A tryptophan stands out on the strands of this binding site, amid glutamates and other hydrophobic side chains. The target is a chromo domain-containing protein from Gemmatimonadota, possibly a single domain of it, and the binder is a nanobody. The structures and every rise or fall in binding are computed predictions that no measurement has confirmed.

Target sequence: MKDATLGGYIREHERPPAFEGRDGDSYTVEIITELSDEGTWCAYLFFLRWEGDEPIGHVESEYLVEAATEAAVRAEVGKLTLHEVRRVLDGLVSG

Starting nanobody: QVQLVETGGGLVQAGGSLRLSCAASGNISDFNFLGWYRQAPGKQRELVAAIIGYDYLIYADSVQGRFTISRDNAKNAVYLQMNSLTPEDTAVYFCNARAYDYGEYGSSVSYWGQGTQVTVSS

Structure prediction before any mutation:
């Protein structure tokens, strides 16, 4: 069975996907990329916690991918399936 | 490349105030996230306050009501007013800005300053 990927969802919908975490709260996810002091690119996931239309908190993953270019780390994190992204979120919020 | 430079850190007694400033080399109105993080020794870096989009503000629970984030687009700067400081606020404070990248998968590219030390003595 084919699962949607984070990158595919963002491209198709032009907005981040939303998840209900194990804690019952709503989260949206964004891929964050940054250049390290050592000249390599790193990427991780940033989750905003929402109450209605107001962000009320956040959680962040550790770095998930490191590569030579921003495009490479973005693409590699974008290959995560939405199920895999959900597992990252659930690990951060401990339900 | 965007460069961010923080100023305003220092040593202050508990109960005191500091105002941090972050000067950006790029136009700050082009960022969809402007924020302050802090990292204390032995702890993970944590988000302290952020401006999301144009006018959504978020604050960590530990600073709610004591800290105020703001920006001045004309001066291309982001500020953190810190009041009622306690020793638990001691950390290196980093300015962070994120710009959405319209590339194939979409992402926010994150830029960091080098940080400014805030030390709150009891």

Numbering runs sequentially along each chain, without an antibody scheme. Each trial makes substitutions in the baseline, the best nanobody so far, and is compared with it.

## Trial 1: Y56E + Y100I

In CDR2, Y56 hydrogen-bonds to the backbone of target D53 and rests against E54 and P55. In CDR3, Y100 grazes target I10. How would Y56E + Y100I change engagement with the target?

Predicted engagement weakens sharply, and no reliable pose emerges. The acidic D53 and E54 may repel a glutamate, though Y100I could also be responsible. The baseline stays.

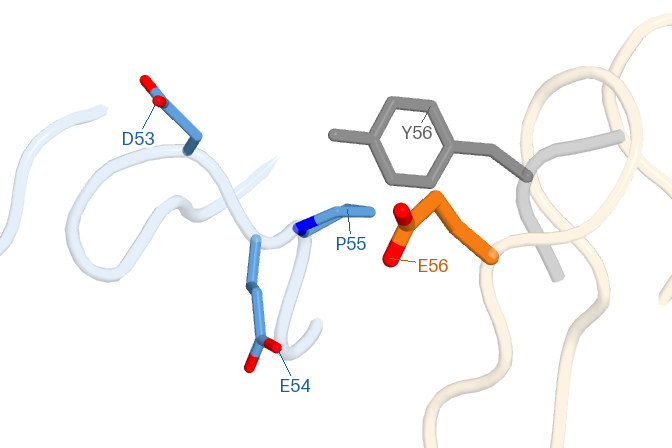
Y56E beside target D53, E54 and P55, with the old side chain gray, the new one orange and target residues blue. Dashes in these pictures mark polar contacts in a single prediction; the text goes by what most predictions agree on, which may be fewer bonds.

## Trial 2: S108N + S110Q

These CDR3 serines pair their backbones with a target strand, S108 at I31 and T33, and S110 at T33. They also hydrogen-bond to target E30 and E34, respectively. True or false: S108N + S110Q strengthens predicted binding.

False; predicted binding gets much weaker, with no dependable structure. Longer side chains may crowd the paired strands. Neither is kept.

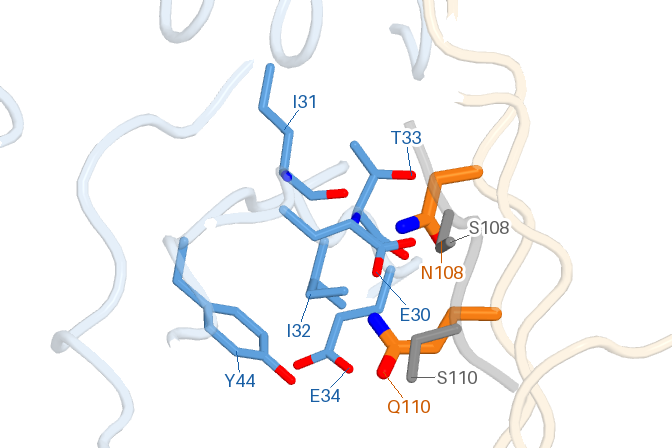
S108N + S110Q overlaid on the baseline pose, near target E30 through E34.

## Trial 3: S108A

Besides pairing with the strand, S108 touches and hydrogen-bonds to target E30. Up, down or flat: predicted binding after S108A?

Up, and this becomes the baseline. A108 gives up E30 but keeps the pairing. Binder G106 now pairs with target I31, binder Y100 bonds to E30, and binder Y105 shifts from target G7 to E14. A small methyl group may let the loop settle more fully along the strand.

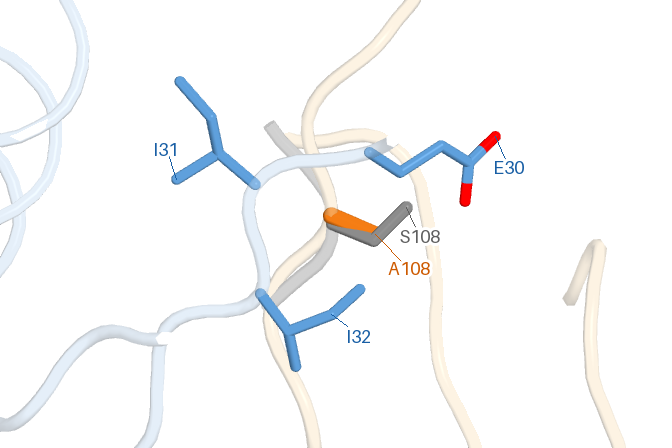
S108A beside target E30, I31 and I32.

## Trial 4: Y100D + S110P

Y100 now hydrogen-bonds to target E30, while S110 holds T33 and E34. Does Y100D + S110P strengthen the predicted hold?

No, it gets far weaker, and the model finds no convincing placement. Aspartate could repel E30, and proline lacks the backbone NH used in strand pairing. Either might suffice, and both are dropped.

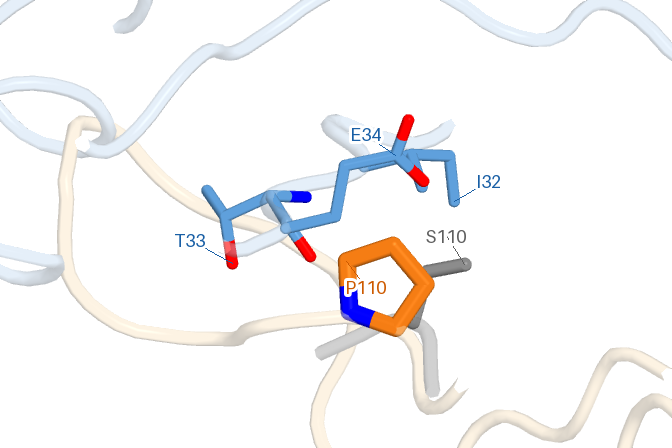
S110P overlaid on the baseline pose, near target I32, T33 and E34.

## Trial 5: I58L + V109T

I58 in CDR2 leans on target P55, and V109 in CDR3 lies against target W41 and E70. Would I58L + V109T tighten or loosen the grip?

The model says tighten, and the pair enters the baseline. L58 reaches target I56, G57 and H58. T109 keeps both contacts and adds a hydrogen bond to E70. Threonine offers a hydroxyl within valine's shape, which plausibly suits this partly polar spot, but the credit cannot be divided.

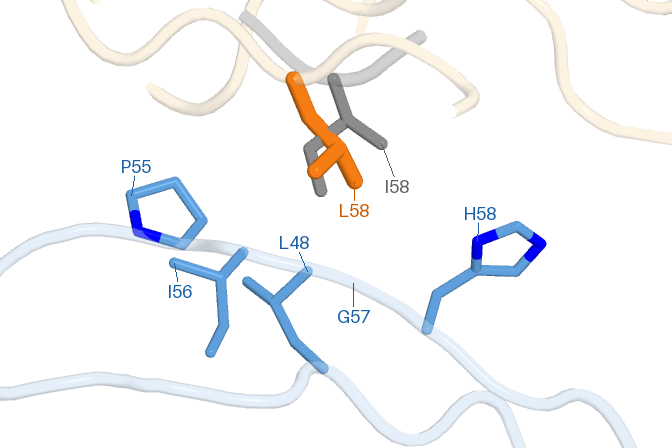
I58L beside target L48 and P55 through H58.

## Trial 6: L58Y + Y105L

L58 covers target I56, G57 and H58, and Y105 in CDR3 rests on target E14. How would L58Y + Y105L change engagement?

It is predicted to weaken greatly, so the baseline stands. Yet Y58 keeps those neighbors and adds P55, and L105 still meets E14. The contacts do not explain the loss.

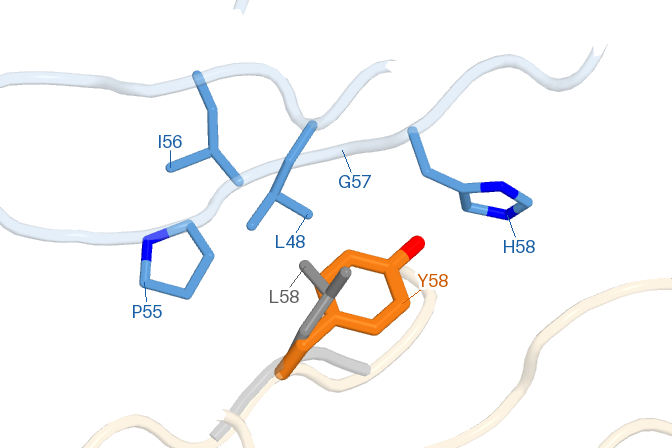
L58Y beside target L48 and P55 through H58.

## Trial 7: E104G + T109Y

E104 in CDR3 brushes target R74, while T109 touches W41 and bonds to E70. True or false: E104G + T109Y improves predicted binding.

False; it falls steeply, leaving no trustworthy pose. Tyrosine may be too bulky beside W41, or glycine may slacken the loop. The pair is discarded.

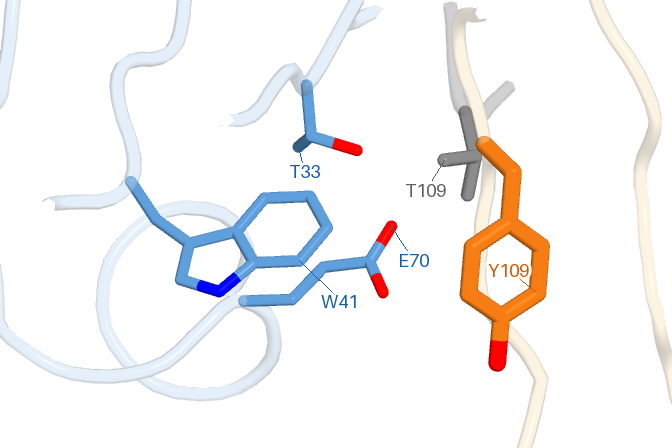
T109Y overlaid on the baseline pose, near target T33, W41 and E70.

## Trial 8: Y56K + D101Y

Y56 now simply rests on target P55. D101 in CDR3 forms a salt bridge with target R74 but sits near the like-charged E70. Up, down or flat: predicted binding after Y56K + D101Y?

Up, giving a new baseline. K56 keeps P55, bonds to the backbone of D53 and forms salt bridges with D53 and E54. Y101 lies against E70 and R74. Matching the acidic patch and removing a repulsion could each help.

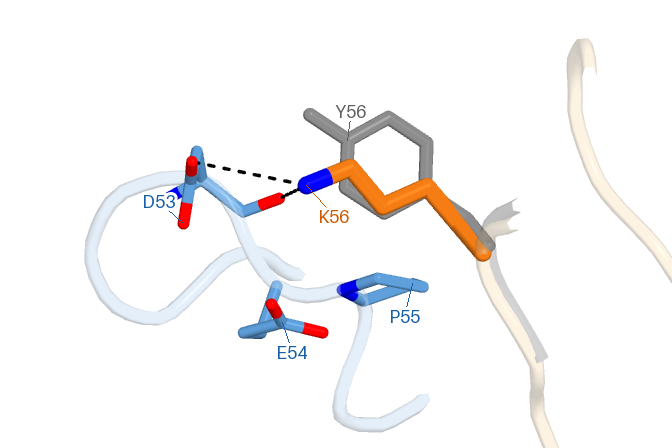
Y56K beside target D53, E54 and P55.

## Trial 9: A108G

A108 makes backbone hydrogen bonds with target I31 and T33. Does A108G strengthen the predicted hold?

No, it becomes much weaker, and alanine stays. G108 makes the same bonds, so contacts do not account for the drop. Glycine's flexibility may make the strand shape costlier to maintain.

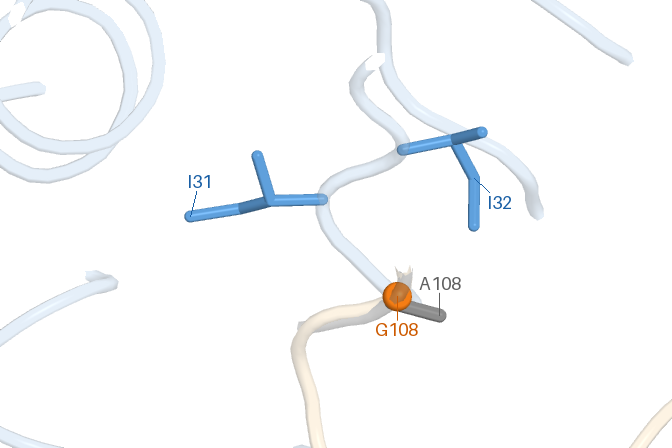
A108G beside target I31 and I32.

## Trial 10: S110N

S110 pairs with target T33 and hydrogen-bonds to E34. Would S110N tighten or loosen the grip?

It is expected to loosen it severely, with no credible complex. Asparagine can hydrogen-bond too, so its size or geometry probably fits less well. Serine remains.

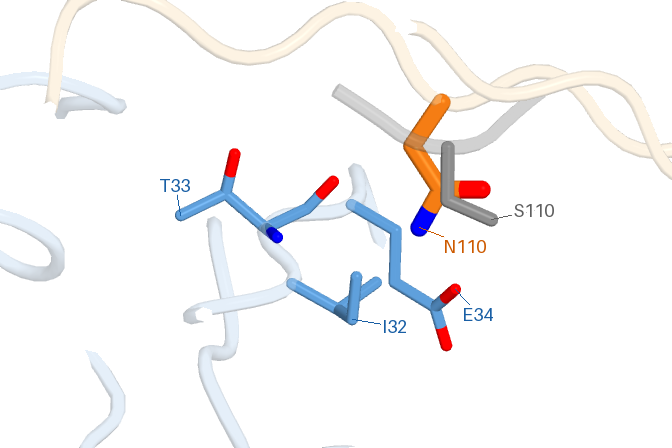
S110N overlaid on the baseline pose, near target I32, T33 and E34.

## Trial 11: Y105P + S110T

Y105 contacts target E14, and S110 holds T33 and E34. How would Y105P + S110T change engagement?

Computed engagement drops heavily, and the binder has no settled position. Proline may distort the loop, or threonine's extra methyl may crowd the strand. The baseline is unchanged.

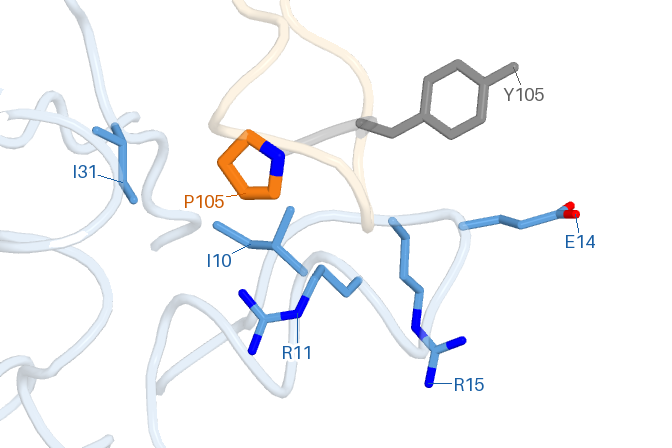
Y105P overlaid on the baseline pose, near target I10, R11, E14, R15 and I31.

## Trial 12: Y101R + S110G

Y101 lies against target E70 and R74, while S110 bonds to T33 and E34. True or false: Y101R + S110G strengthens predicted binding.

False; it is far weaker, without a reliable pose. Arginine might be repelled by R74, and glycine removes the hydroxyl available to E34. Neither carries forward.

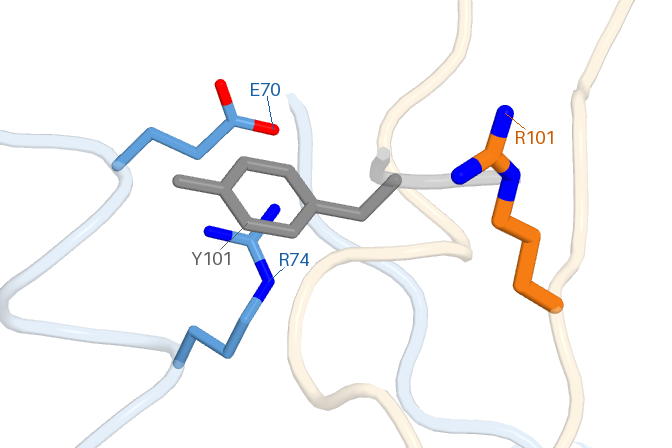
Y101R overlaid on the baseline pose, near target E70 and R74.

## Trial 13: S107K

S107 in CDR3 hydrogen-bonds to target R74. Up, down or flat: predicted binding after S107K?

Far down, and no convincing arrangement appears. A long, positive side chain probably suits the space beside an arginine poorly. Serine stays.

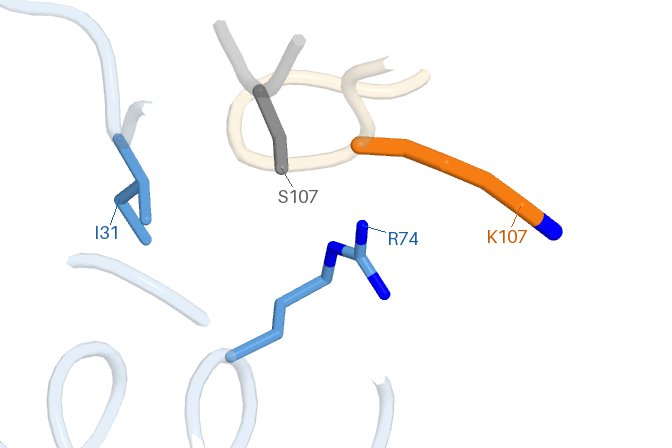
S107K overlaid on the baseline pose, near target I31 and R74.

## Trial 14: Y105L + G106A

Y105 rests on target E14, and G106 pairs its backbone with target I31. Does Y105L + G106A strengthen the predicted hold?

No, it weakens greatly and the pose becomes uncertain, so both are dropped. Y105L also appears in trial 6, hinting that the ring matters, but the loop may equally need glycine's freedom at 106.

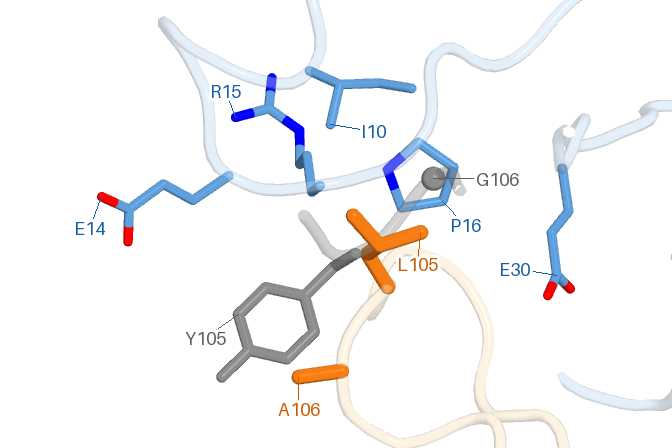
Y105L + G106A beside target I10, E14, R15, P16 and E30.

## Trial 15: Y101P

Y101 sits against target E70 and R74. Would Y101P tighten or loosen the grip?

Likely neither; predicted binding is about level, and the baseline stays. P101 makes no lasting contact, and binder K56 loses its salt bridge to E54. Perhaps in compensation, binder Y100 bonds to target E30 and binder Y102 to E70. The ring at 101 seems dispensable.

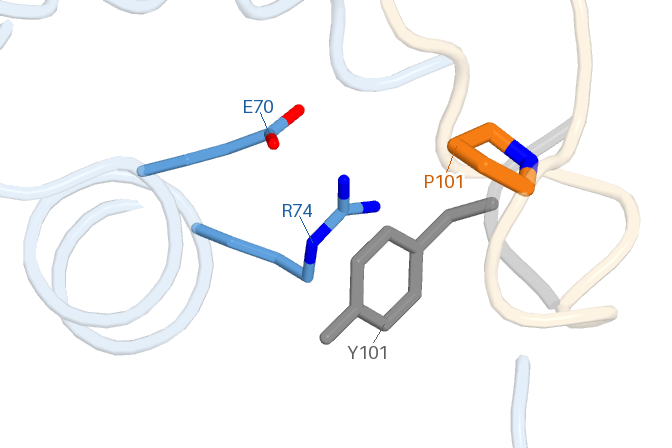
Y101P beside target E70 and R74.

## Trial 16: I52V + Y105F

I52 in CDR2 nestles against target L48 and P55, and Y105 meets E14. How would I52V + Y105F change engagement?

Predicted engagement is essentially unchanged, and the baseline is retained. V52 only skims target L48 and W50, while F105 keeps E14. Neither isoleucine's extra carbon nor tyrosine's hydroxyl appears essential.

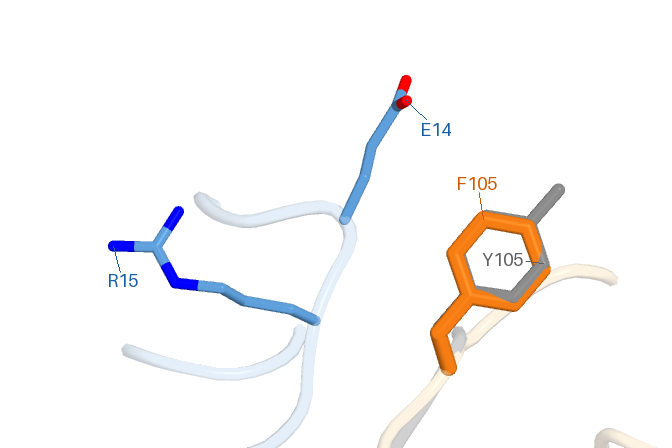
Y105F beside target E14 and R15.

## Trial 17: R98P

R98 in CDR3 lies across target I32 and F46. True or false: R98P strengthens predicted binding.

False; it declines drastically, with no dependable pose. Proline probably cannot cover this hydrophobic surface as arginine's long chain does, and it may bend the base of the loop. Arginine stays.

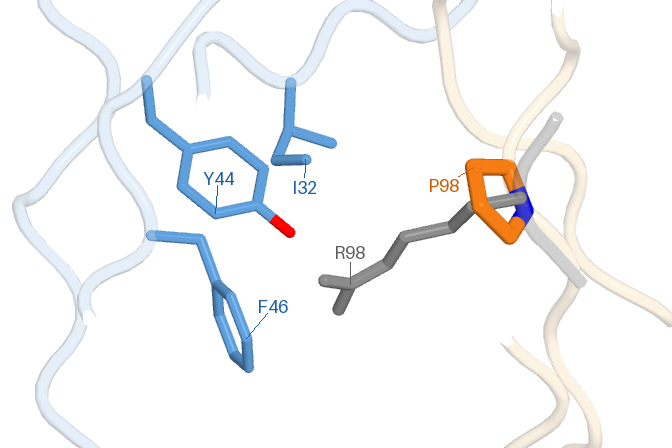
R98P overlaid on the baseline pose, near target I32, Y44 and F46.

## Trial 18: T109E

T109 touches target W41 and hydrogen-bonds to E70. Up, down or flat: predicted binding after T109E?

Steeply down, with no credible placement. Glutamate likely brings repulsion from E70 and too much length beside W41. Threonine is kept.

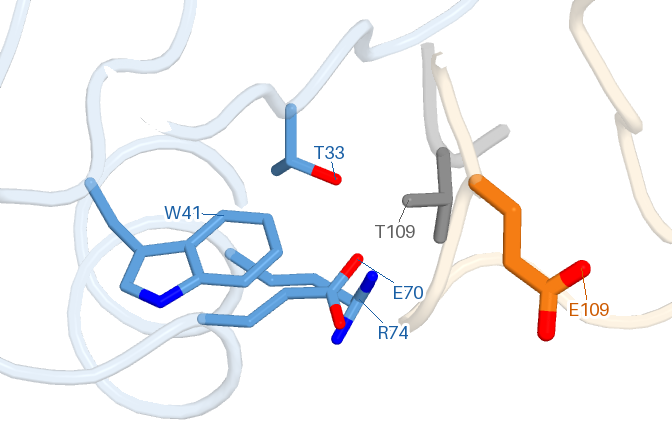
T109E overlaid on the baseline pose, near target T33, W41, E70 and R74.

## The resulting design

The best design comes from trial 8 and carries Y56K + I58L + D101Y + S108A + V109T. It is predicted to bind far better than the start, with a confidently modelled interface.

Final nanobody: QVQLVETGGGLVQAGGSLRLSCAASGNISDFNFLGWYRQAPGKQRELVAAIIGYDKLLYADSVQGRFTISRDNAKNAVYLQMNSLTPEDTAVYFCNARAYYYGEYGSATSYWGQGTQVTVSS

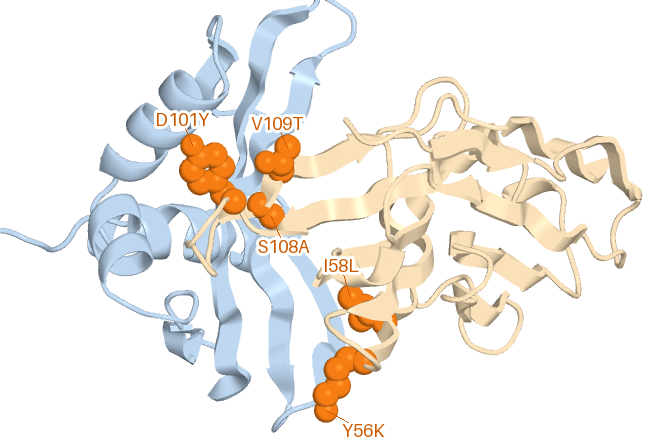
The final complex, with the target pale blue, the binder pale orange and side chains that differ from the start as orange spheres.

## What this target wants

The predictions favor a CDR3 that pairs with target I31 and T33 through binder positions 106, 108 and 110, using compact side chains. The preferred run is G106, S107 for target R74, A108, T109 for target W41 and E70, and S110 for target E34. Nearby, the models favor R98 over target I32 and F46, and probably an aromatic ring at 105 against E14. Position 101 accepts tyrosine or proline.

In CDR2 they favor lysine at 56 facing target D53 and E54, and leucine at 58 along P55 to H58, although each arrives with a partner substitution. Isoleucine or valine serves at 52. Binder F33, Y37, L47 and W112 meet target F46, E60, H58 and E34, respectively, and go untested.

The predictions argue against long or bulky side chains at 107 to 110, acids facing the target's acids, lysine beside R74, glycine at 108 and proline at 98. Every variant that replaces S110 fares far worse in the models, though only asparagine is tested alone.